# Substitutions in a nanobody directed at a Roadblock/LAMTOR2 domain protein

The binding site on this Roadblock/LAMTOR2 domain-containing protein from Actinomycetes mixes apolar side chains, charged groups and loop backbone. A binder must cover the apolar surface without leaving the neighbouring polar groups unpaired. All structures and outcomes here are computed, not measured, and may not reflect real binding.

Target sequence: MASDDDSELIAVMRALREQVVGVTDVAVATRDGLLIAADSGEEVDLDRLAALAAATLGLASGGGAAVDRGVPGQVTLEYSSGYLAVRPVGSTALMVVLGDRGMDLAGFRAHAQAAVEGLGTLLAAEKVHAHTDI

Starting nanobody (VHH): QVQLVESGGGLVQAGGSLRLSCAASGSISSIKAMGWYRQAPGKERELVAAIFSLNGNTYYADSVKGRFTISRDNAKNTVYLQMNSLKPEDTAVYYCAARLYQSKYNYWGQGTQVTVSS

Numbering is sequential along each chain and follows no antibody scheme. Residues belong to the nanobody unless marked as the target's. Each round is compared with the parent sequence, the best design up to that point.

## Round 1: Tyr59Met + Tyr101Met

For Tyr59Met + Tyr101Met, the predicted verdict is a loss. In the parent sequence, Tyr59 of CDR2 rests against target Val128 and His131, and Tyr101 of CDR3 against target Ile36. The variant cannot be placed reliably. Flexible methionines may cover these surfaces less well than rigid rings, although the two effects cannot be separated.

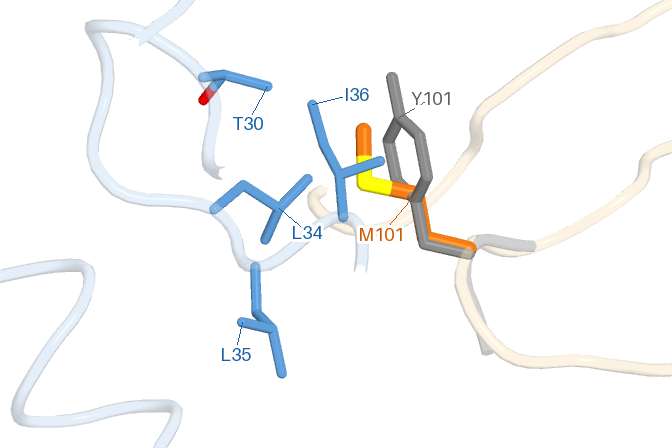
Tyr101Met, overlaid on the parent's pose, near target Leu34, Leu35 and Ile36, with the old side chain gray, the new one orange and target residues blue. Here and below, any dashes link polar atoms that lie close in one sampled model; the discussion ignores those that don't recur across predictions.

## Round 2: Lys32Asn + Asn55Thr

Introducing Lys32Asn + Asn55Thr is predicted to lower binding. Lys32 of CDR1 forms a salt bridge with target Glu126, and Asn55 of CDR2 hydrogen-bonds to the backbone of target Leu123. The variant has no dependable binding mode. Asparagine lacks the charge for the bridge, and threonine may be too short for the backbone bond.

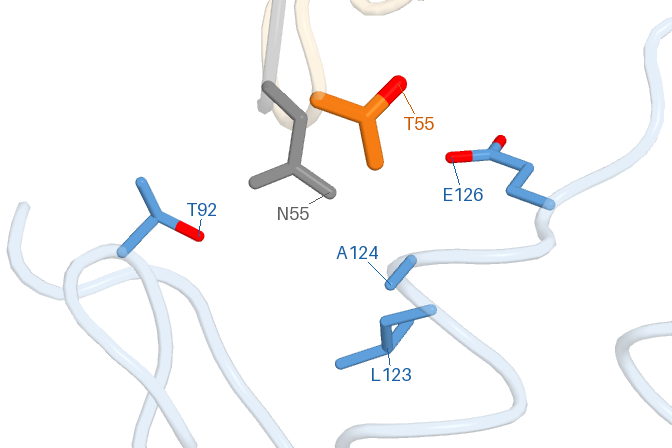
Asn55Thr near target Leu123, Ala124 and Glu126.

## Round 3: Ser29Asn + Arg99Asn + Asn106Asp

The binder bearing Ser29Asn + Arg99Asn + Asn106Asp is expected to underperform the parent sequence. Ser29 of CDR1 only grazes target Leu34, while Arg99 and Asn106 of CDR3 lie against target Ile134, the C-terminal residue. The variant's placement is uncertain, and no single substitution can be blamed.

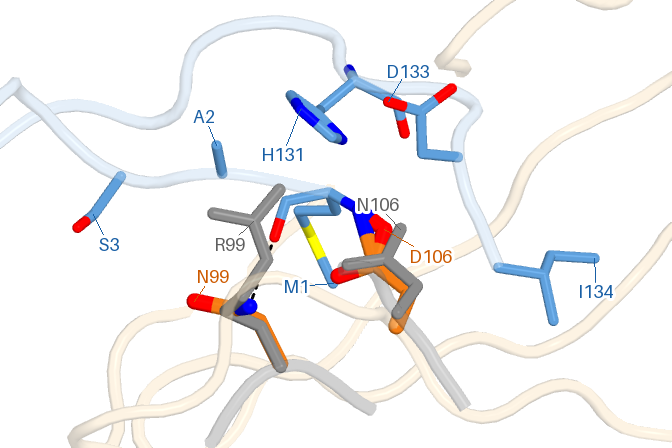
Asn106Asp and Arg99Asn near target Met1, Asp133 and Ile134.

## Round 4: Tyr59Phe + Arg99Lys

Tyr59Phe + Arg99Lys is computed to be roughly neutral. Phe59 retains the contact with target Val128 but not His131. Lys99 stays against target Ile134 and adds a hydrogen bond to its backbone. Neither the hydroxyl at 59 nor the guanidinium at 99 appears essential here. The starting sequence remains the parent.

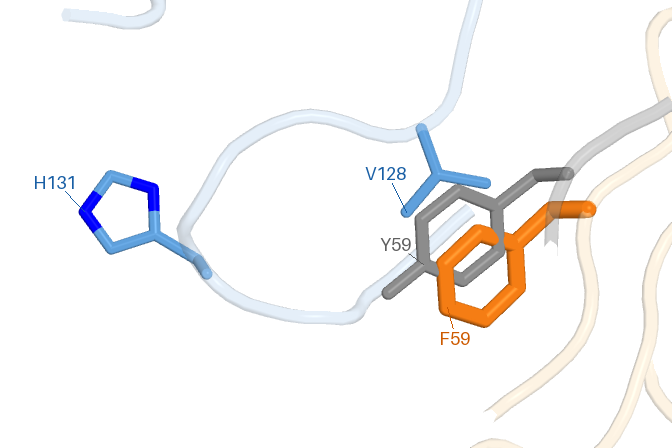
Tyr59Phe beside target Val128 and His131.

## Round 5: Lys32Ile + Arg99Tyr

Introducing Lys32Ile + Arg99Tyr is expected to weaken binding. Isoleucine cannot reproduce the salt bridge to target Glu126, and tyrosine puts a ring where a flexible chain meets target Ile134. No trustworthy pose emerges. Removing both positive charges near acidic target residues is a plausible cause.

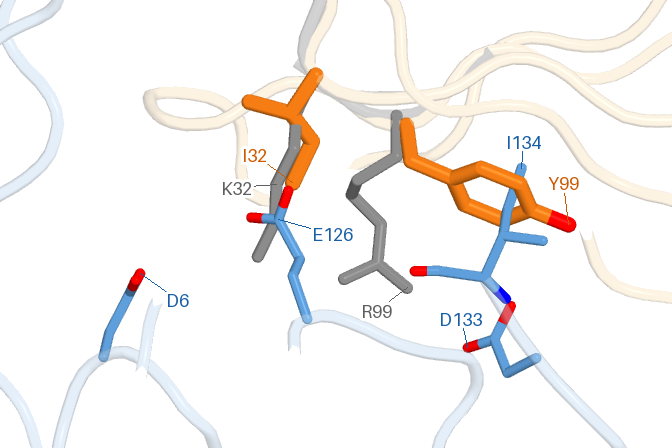
Lys32Ile and Arg99Tyr, overlaid on the parent's pose, near target Asp6, Glu126 and Ile134.

## Round 6: Phe52Val + Gln102Asn

The binder bearing Phe52Val + Gln102Asn is predicted to outperform the parent sequence by a wide margin. In CDR2, Val52 keeps the contacts of Phe52 with target Glu126 and Lys127, while Ala50 takes over at target Val128. In CDR3, Asn102 gives up target Leu35 but preserves the hydrogen bond to the backbone of target Ile36, and its own backbone bonds to target Asp6.

Lys32 switches its salt bridge from target Glu126 to Asp6, and Asn55 gains a bond to the backbone of target Ala124. Leu47 loses target Val128, and Leu54 loses target Thr92. The smaller side chains may let the loops settle closer, though neither is tested alone. Both are carried forward.

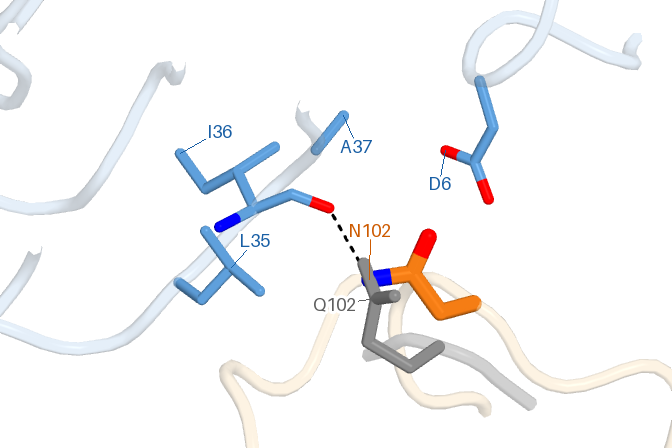
Gln102Asn near target Asp6, Leu35 and Ile36.

## Round 7: Asn57Asp + Tyr59Pro

For Asn57Asp + Tyr59Pro, the computed verdict is a large loss. Asn57 of CDR2 hydrogen-bonds to the backbone of target Glu126, and Tyr59 covers target Val128 and Ala130. The variant finds no secure orientation. An aspartate side chain cannot donate to a carbonyl, and proline may distort the nanobody strand.

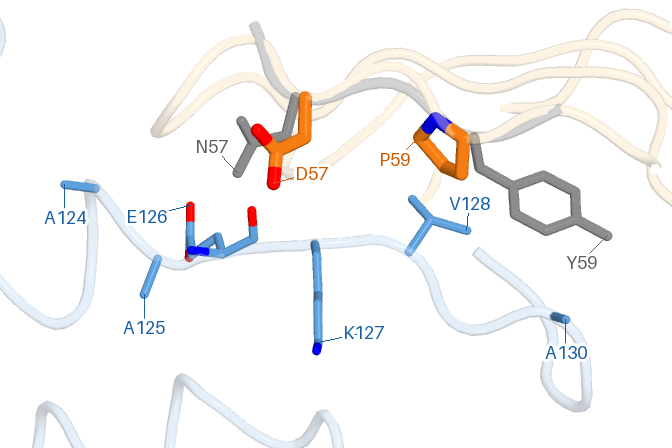
Asn57Asp and Tyr59Pro, overlaid on the parent's pose, near target Glu126, Val128 and Ala130.

## Round 8: Leu54Phe + Asn106Ser

Introducing Leu54Phe + Asn106Ser is predicted to lower binding sharply. Leu54 of CDR2 touches target Leu123, and Phe54 also reaches target Thr92 and Ala93. Ser106 turns a marginal contact into a hydrogen bond with the backbone of target Ile134, and framework Tyr37 meets target Asp133. These added contacts do not explain the loss.

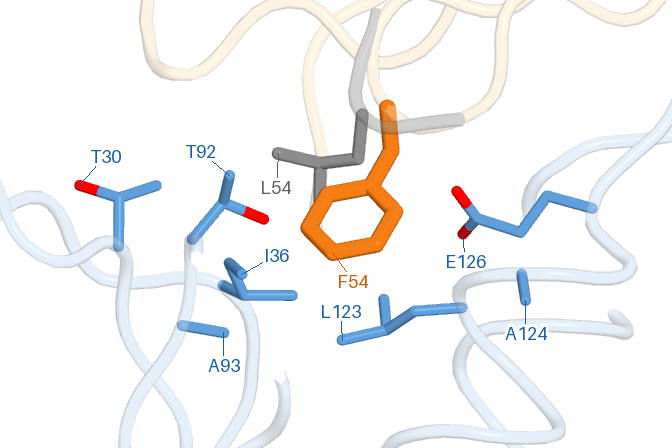
Leu54Phe near target Thr92, Ala93 and Leu123.

## Round 9: Val52Gly + Asn55Asp

The binder bearing Val52Gly + Asn55Asp is expected to fall far short of the parent sequence. Val52 sits against target Glu126 and Lys127, and Asn55 bonds to the backbone of target Leu123, Ala124 and Glu126. The variant's position is unresolved. Glycine probably leaves a gap, while aspartate brings negative charge to the carbonyls at the end of a helix.

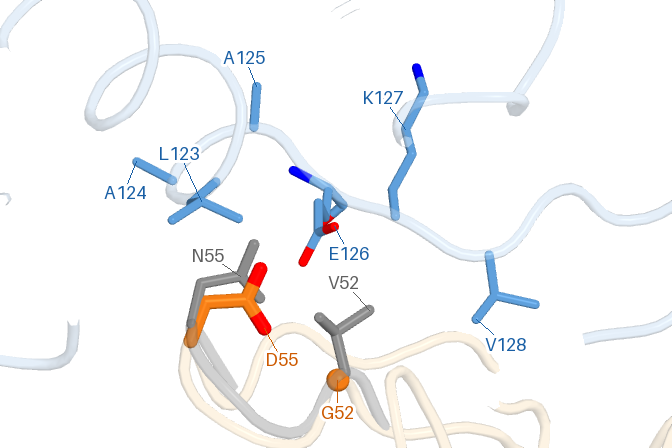
Asn55Asp and Val52Gly, overlaid on the parent's pose, near target Leu123, Ala124, Glu126 and Lys127.

## Round 10: Ser29Ile + Lys32Leu + Arg99Met

Ser29Ile + Lys32Leu + Arg99Met gives a large predicted loss. Ser29 brushes target Leu35, Lys32 pairs with target Asp6, and Arg99 leans on target Ile134. With all three made apolar, no reliable complex is obtained. As in round 5, the lost positive charges may be responsible.

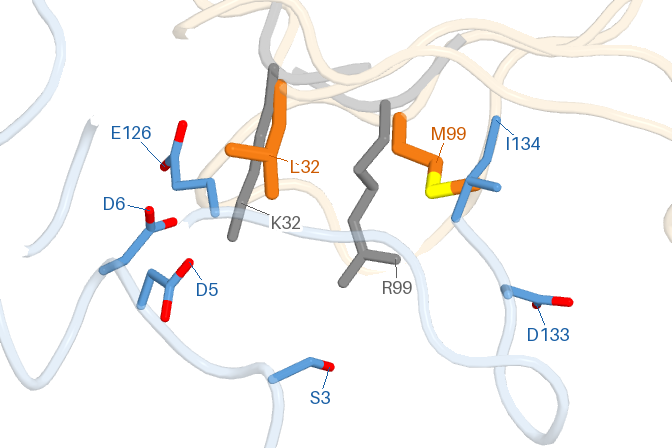
Arg99Met and Lys32Leu, overlaid on the parent's pose, near target Asp6, Glu126 and Ile134.

## Round 11: Ser29Leu + Leu54Val

Introducing Ser29Leu + Leu54Val is expected to reduce binding greatly. The nanobody shifts, bringing Leu29 to target Asp32 and Ser30 to target Thr30 and Asp32. Val54 touches target Ala124 as well as Leu123. However, Lys32 loses target Asp6, Asn55 loses its bond to target Leu123, and Tyr59 leaves target Ala130. The new CDR1 contacts apparently do not compensate.

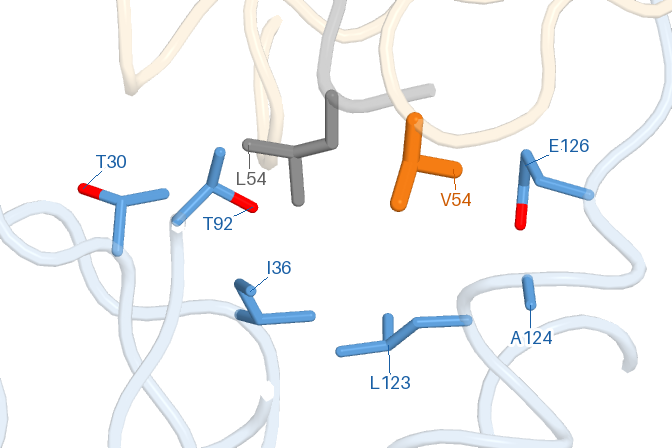
Leu54Val near target Thr92, Leu123 and Ala124.

## Round 12: Val52Ile + Tyr101Leu

The binder bearing Val52Ile + Tyr101Leu is computed to perform far below the parent sequence. Tyr101 spans target Ile36 and Glu126 and hydrogen-bonds to the latter, which a leucine side chain cannot do. Isoleucine adds bulk where Val52 meets target Glu126 and Lys127. The resulting pose is uncertain, and either change could be the cause.

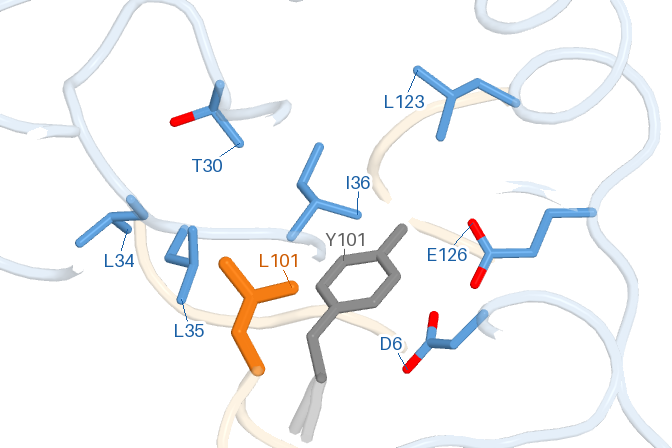
Tyr101Leu near target Leu34, Ile36 and Glu126.

## Round 13: Lys32Met + Leu54Ser

For Lys32Met + Leu54Ser, the predicted verdict is a heavy loss. Methionine approximates the length of Lys32 but has no charge for target Asp6. Serine removes most of the apolar surface that Leu54 offers target Leu123. Both may contribute, and the variant does not dock convincingly.

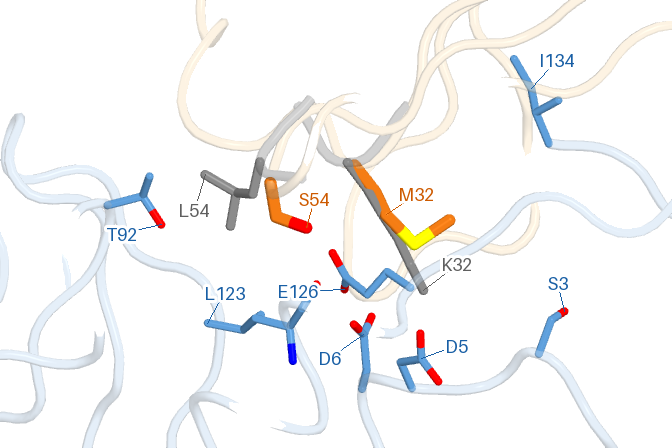
Lys32Met and Leu54Ser, overlaid on the parent's pose, near target Asp6, Thr92 and Leu123.

## Round 14: Val52Arg + Asn102Gly

Introducing Val52Arg + Asn102Gly is predicted to impair binding severely. Arginine places a long cation at a position that contacts target Lys127 as well as Glu126. Glycine may loosen CDR3 where Asn102 bonds to target Asp6 and Ile36. Without a credible pose, both explanations are tentative.

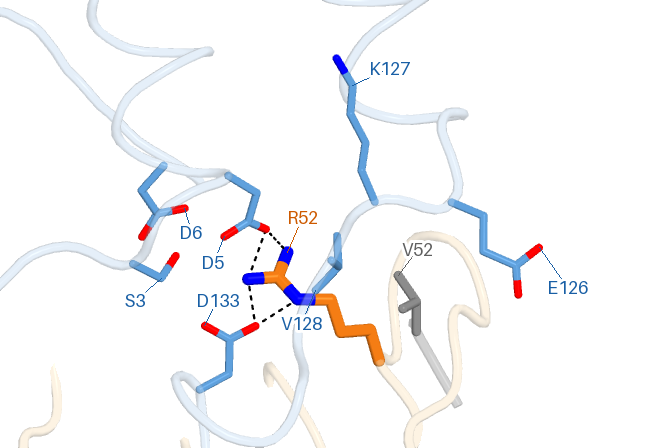
Val52Arg near target Glu126, Lys127 and Val128.

## Round 15: Ser30Arg + Lys32Arg + Tyr59Thr

The binder bearing Ser30Arg + Lys32Arg + Tyr59Thr is expected to outperform the parent sequence. Arg30 keeps the contact of Ser30 with target Leu34. Whereas Lys32 pairs only with target Asp6, Arg32 bridges both Asp6 and Glu126. Thr59 retains target Val128 and Ala130 and adds a hydrogen bond to the backbone of that valine.

Tyr101 exchanges target Glu126 for Thr30, Leu54 regains target Thr92, and Asn57 bonds to the backbone of target Ala124. The broad guanidinium at 32 and the short hydroxyl side chain at 59 plausibly both help, but neither is isolated. All three substitutions are carried forward.

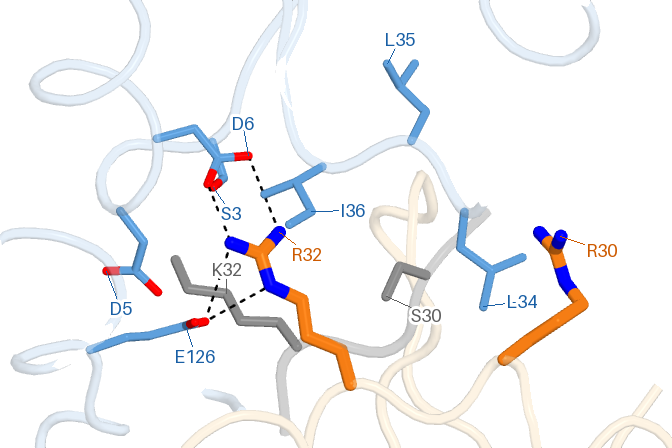
Lys32Arg and Ser30Arg near target Asp6, Leu34 and Glu126.

## Round 16: Ser29Asn + Asn106Asp

Ser29Asn + Asn106Asp gives a predicted gain. Position 29 remains at the fringe of target Leu34. Asn106 only skims target Asp133 and Ile134, whereas Asp106 lies against target Met1 and hydrogen-bonds to its backbone, as suits a carboxylate near an amino terminus. Leu47 recovers target Val128, and Asn102 meets target Leu35.

Both substitutions are carried forward. They also appear in round 3, so that loss may reflect Arg99Asn or the different parent sequence.

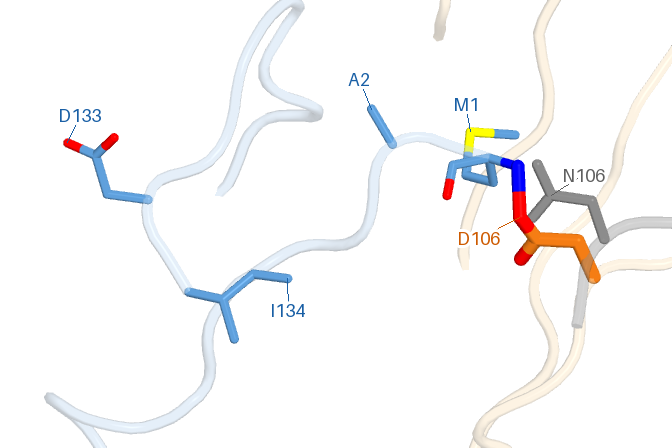
Asn106Asp near target Met1, Asp133 and Ile134.

## Round 17: Asn57Leu + Asp106Leu

Introducing Asn57Leu + Asp106Leu is expected to lower binding substantially. Leu57 touches target Ala125 but forfeits the backbone bonds to target Ala124 and Glu126. Leu106 leaves target Met1 for Asp133 and Ile134, and Leu47 moves from target Val128 to Ile134. Apolar contact seems a poor replacement for these hydrogen bonds.

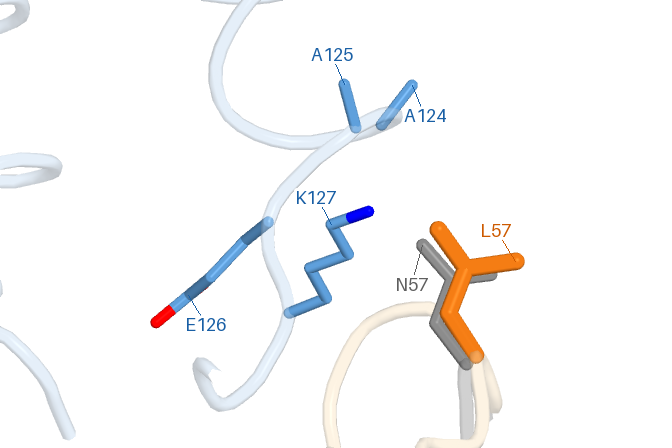
Asn57Leu near target Ala124, Ala125 and Glu126.

## The final design

The best design comes from round 16 and carries Ser29Asn + Ser30Arg + Lys32Arg + Phe52Val + Tyr59Thr + Gln102Asn + Asn106Asp. It is predicted to bind far better than the starting nanobody, with a confidently modelled interface.

Final sequence: QVQLVESGGGLVQAGGSLRLSCAASGSINRIRAMGWYRQAPGKERELVAAIVSLNGNTTYADSVKGRFTISRDNAKNTVYLQMNSLKPEDTAVYYCAARLYNSKYDYWGQGTQVTVSS

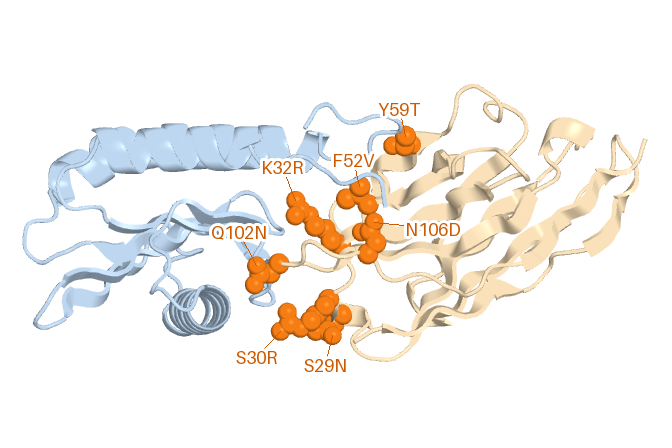
The final complex, with the target pale blue, the nanobody pale orange and side chains that differ from the start as orange spheres.

## What the predictions favor at this site

Because substitutions are always combined, these preferences are inferences. The predictions favor a cation at position 32, with arginine reaching both target Asp6 and Glu126. They also favor hydrogen bonds from CDR2 to the target backbone between Leu123 and Val128, supplied by the amides of Asn55 and Asn57 and by Thr59.

Modest apolar side chains complete this surface: Val52 against target Glu126 and Lys127, Leu54 against target Thr92, and Leu47 and Ala50 against target Val128. Around the target's strand, Arg30 meets target Leu34, the ring of Tyr101 covers target Thr30, Leu34 and Ile36, and Asn102 touches target Leu35 and bonds to target Asp47. A long cation at 99 and aspartate at 106 suit the target's chain ends, although contacts there vary between models and are less certain.

The predictions disfavor uncharged residues at 32 or 99, aspartate or other replacements for the asparagines at 55 and 57, proline at 59, and loss of the ring at 101. Departures from Val52 or Leu54, whether larger or smaller, also accompany predicted losses. Added apolar contact is not favored when it costs a salt bridge or a backbone hydrogen bond.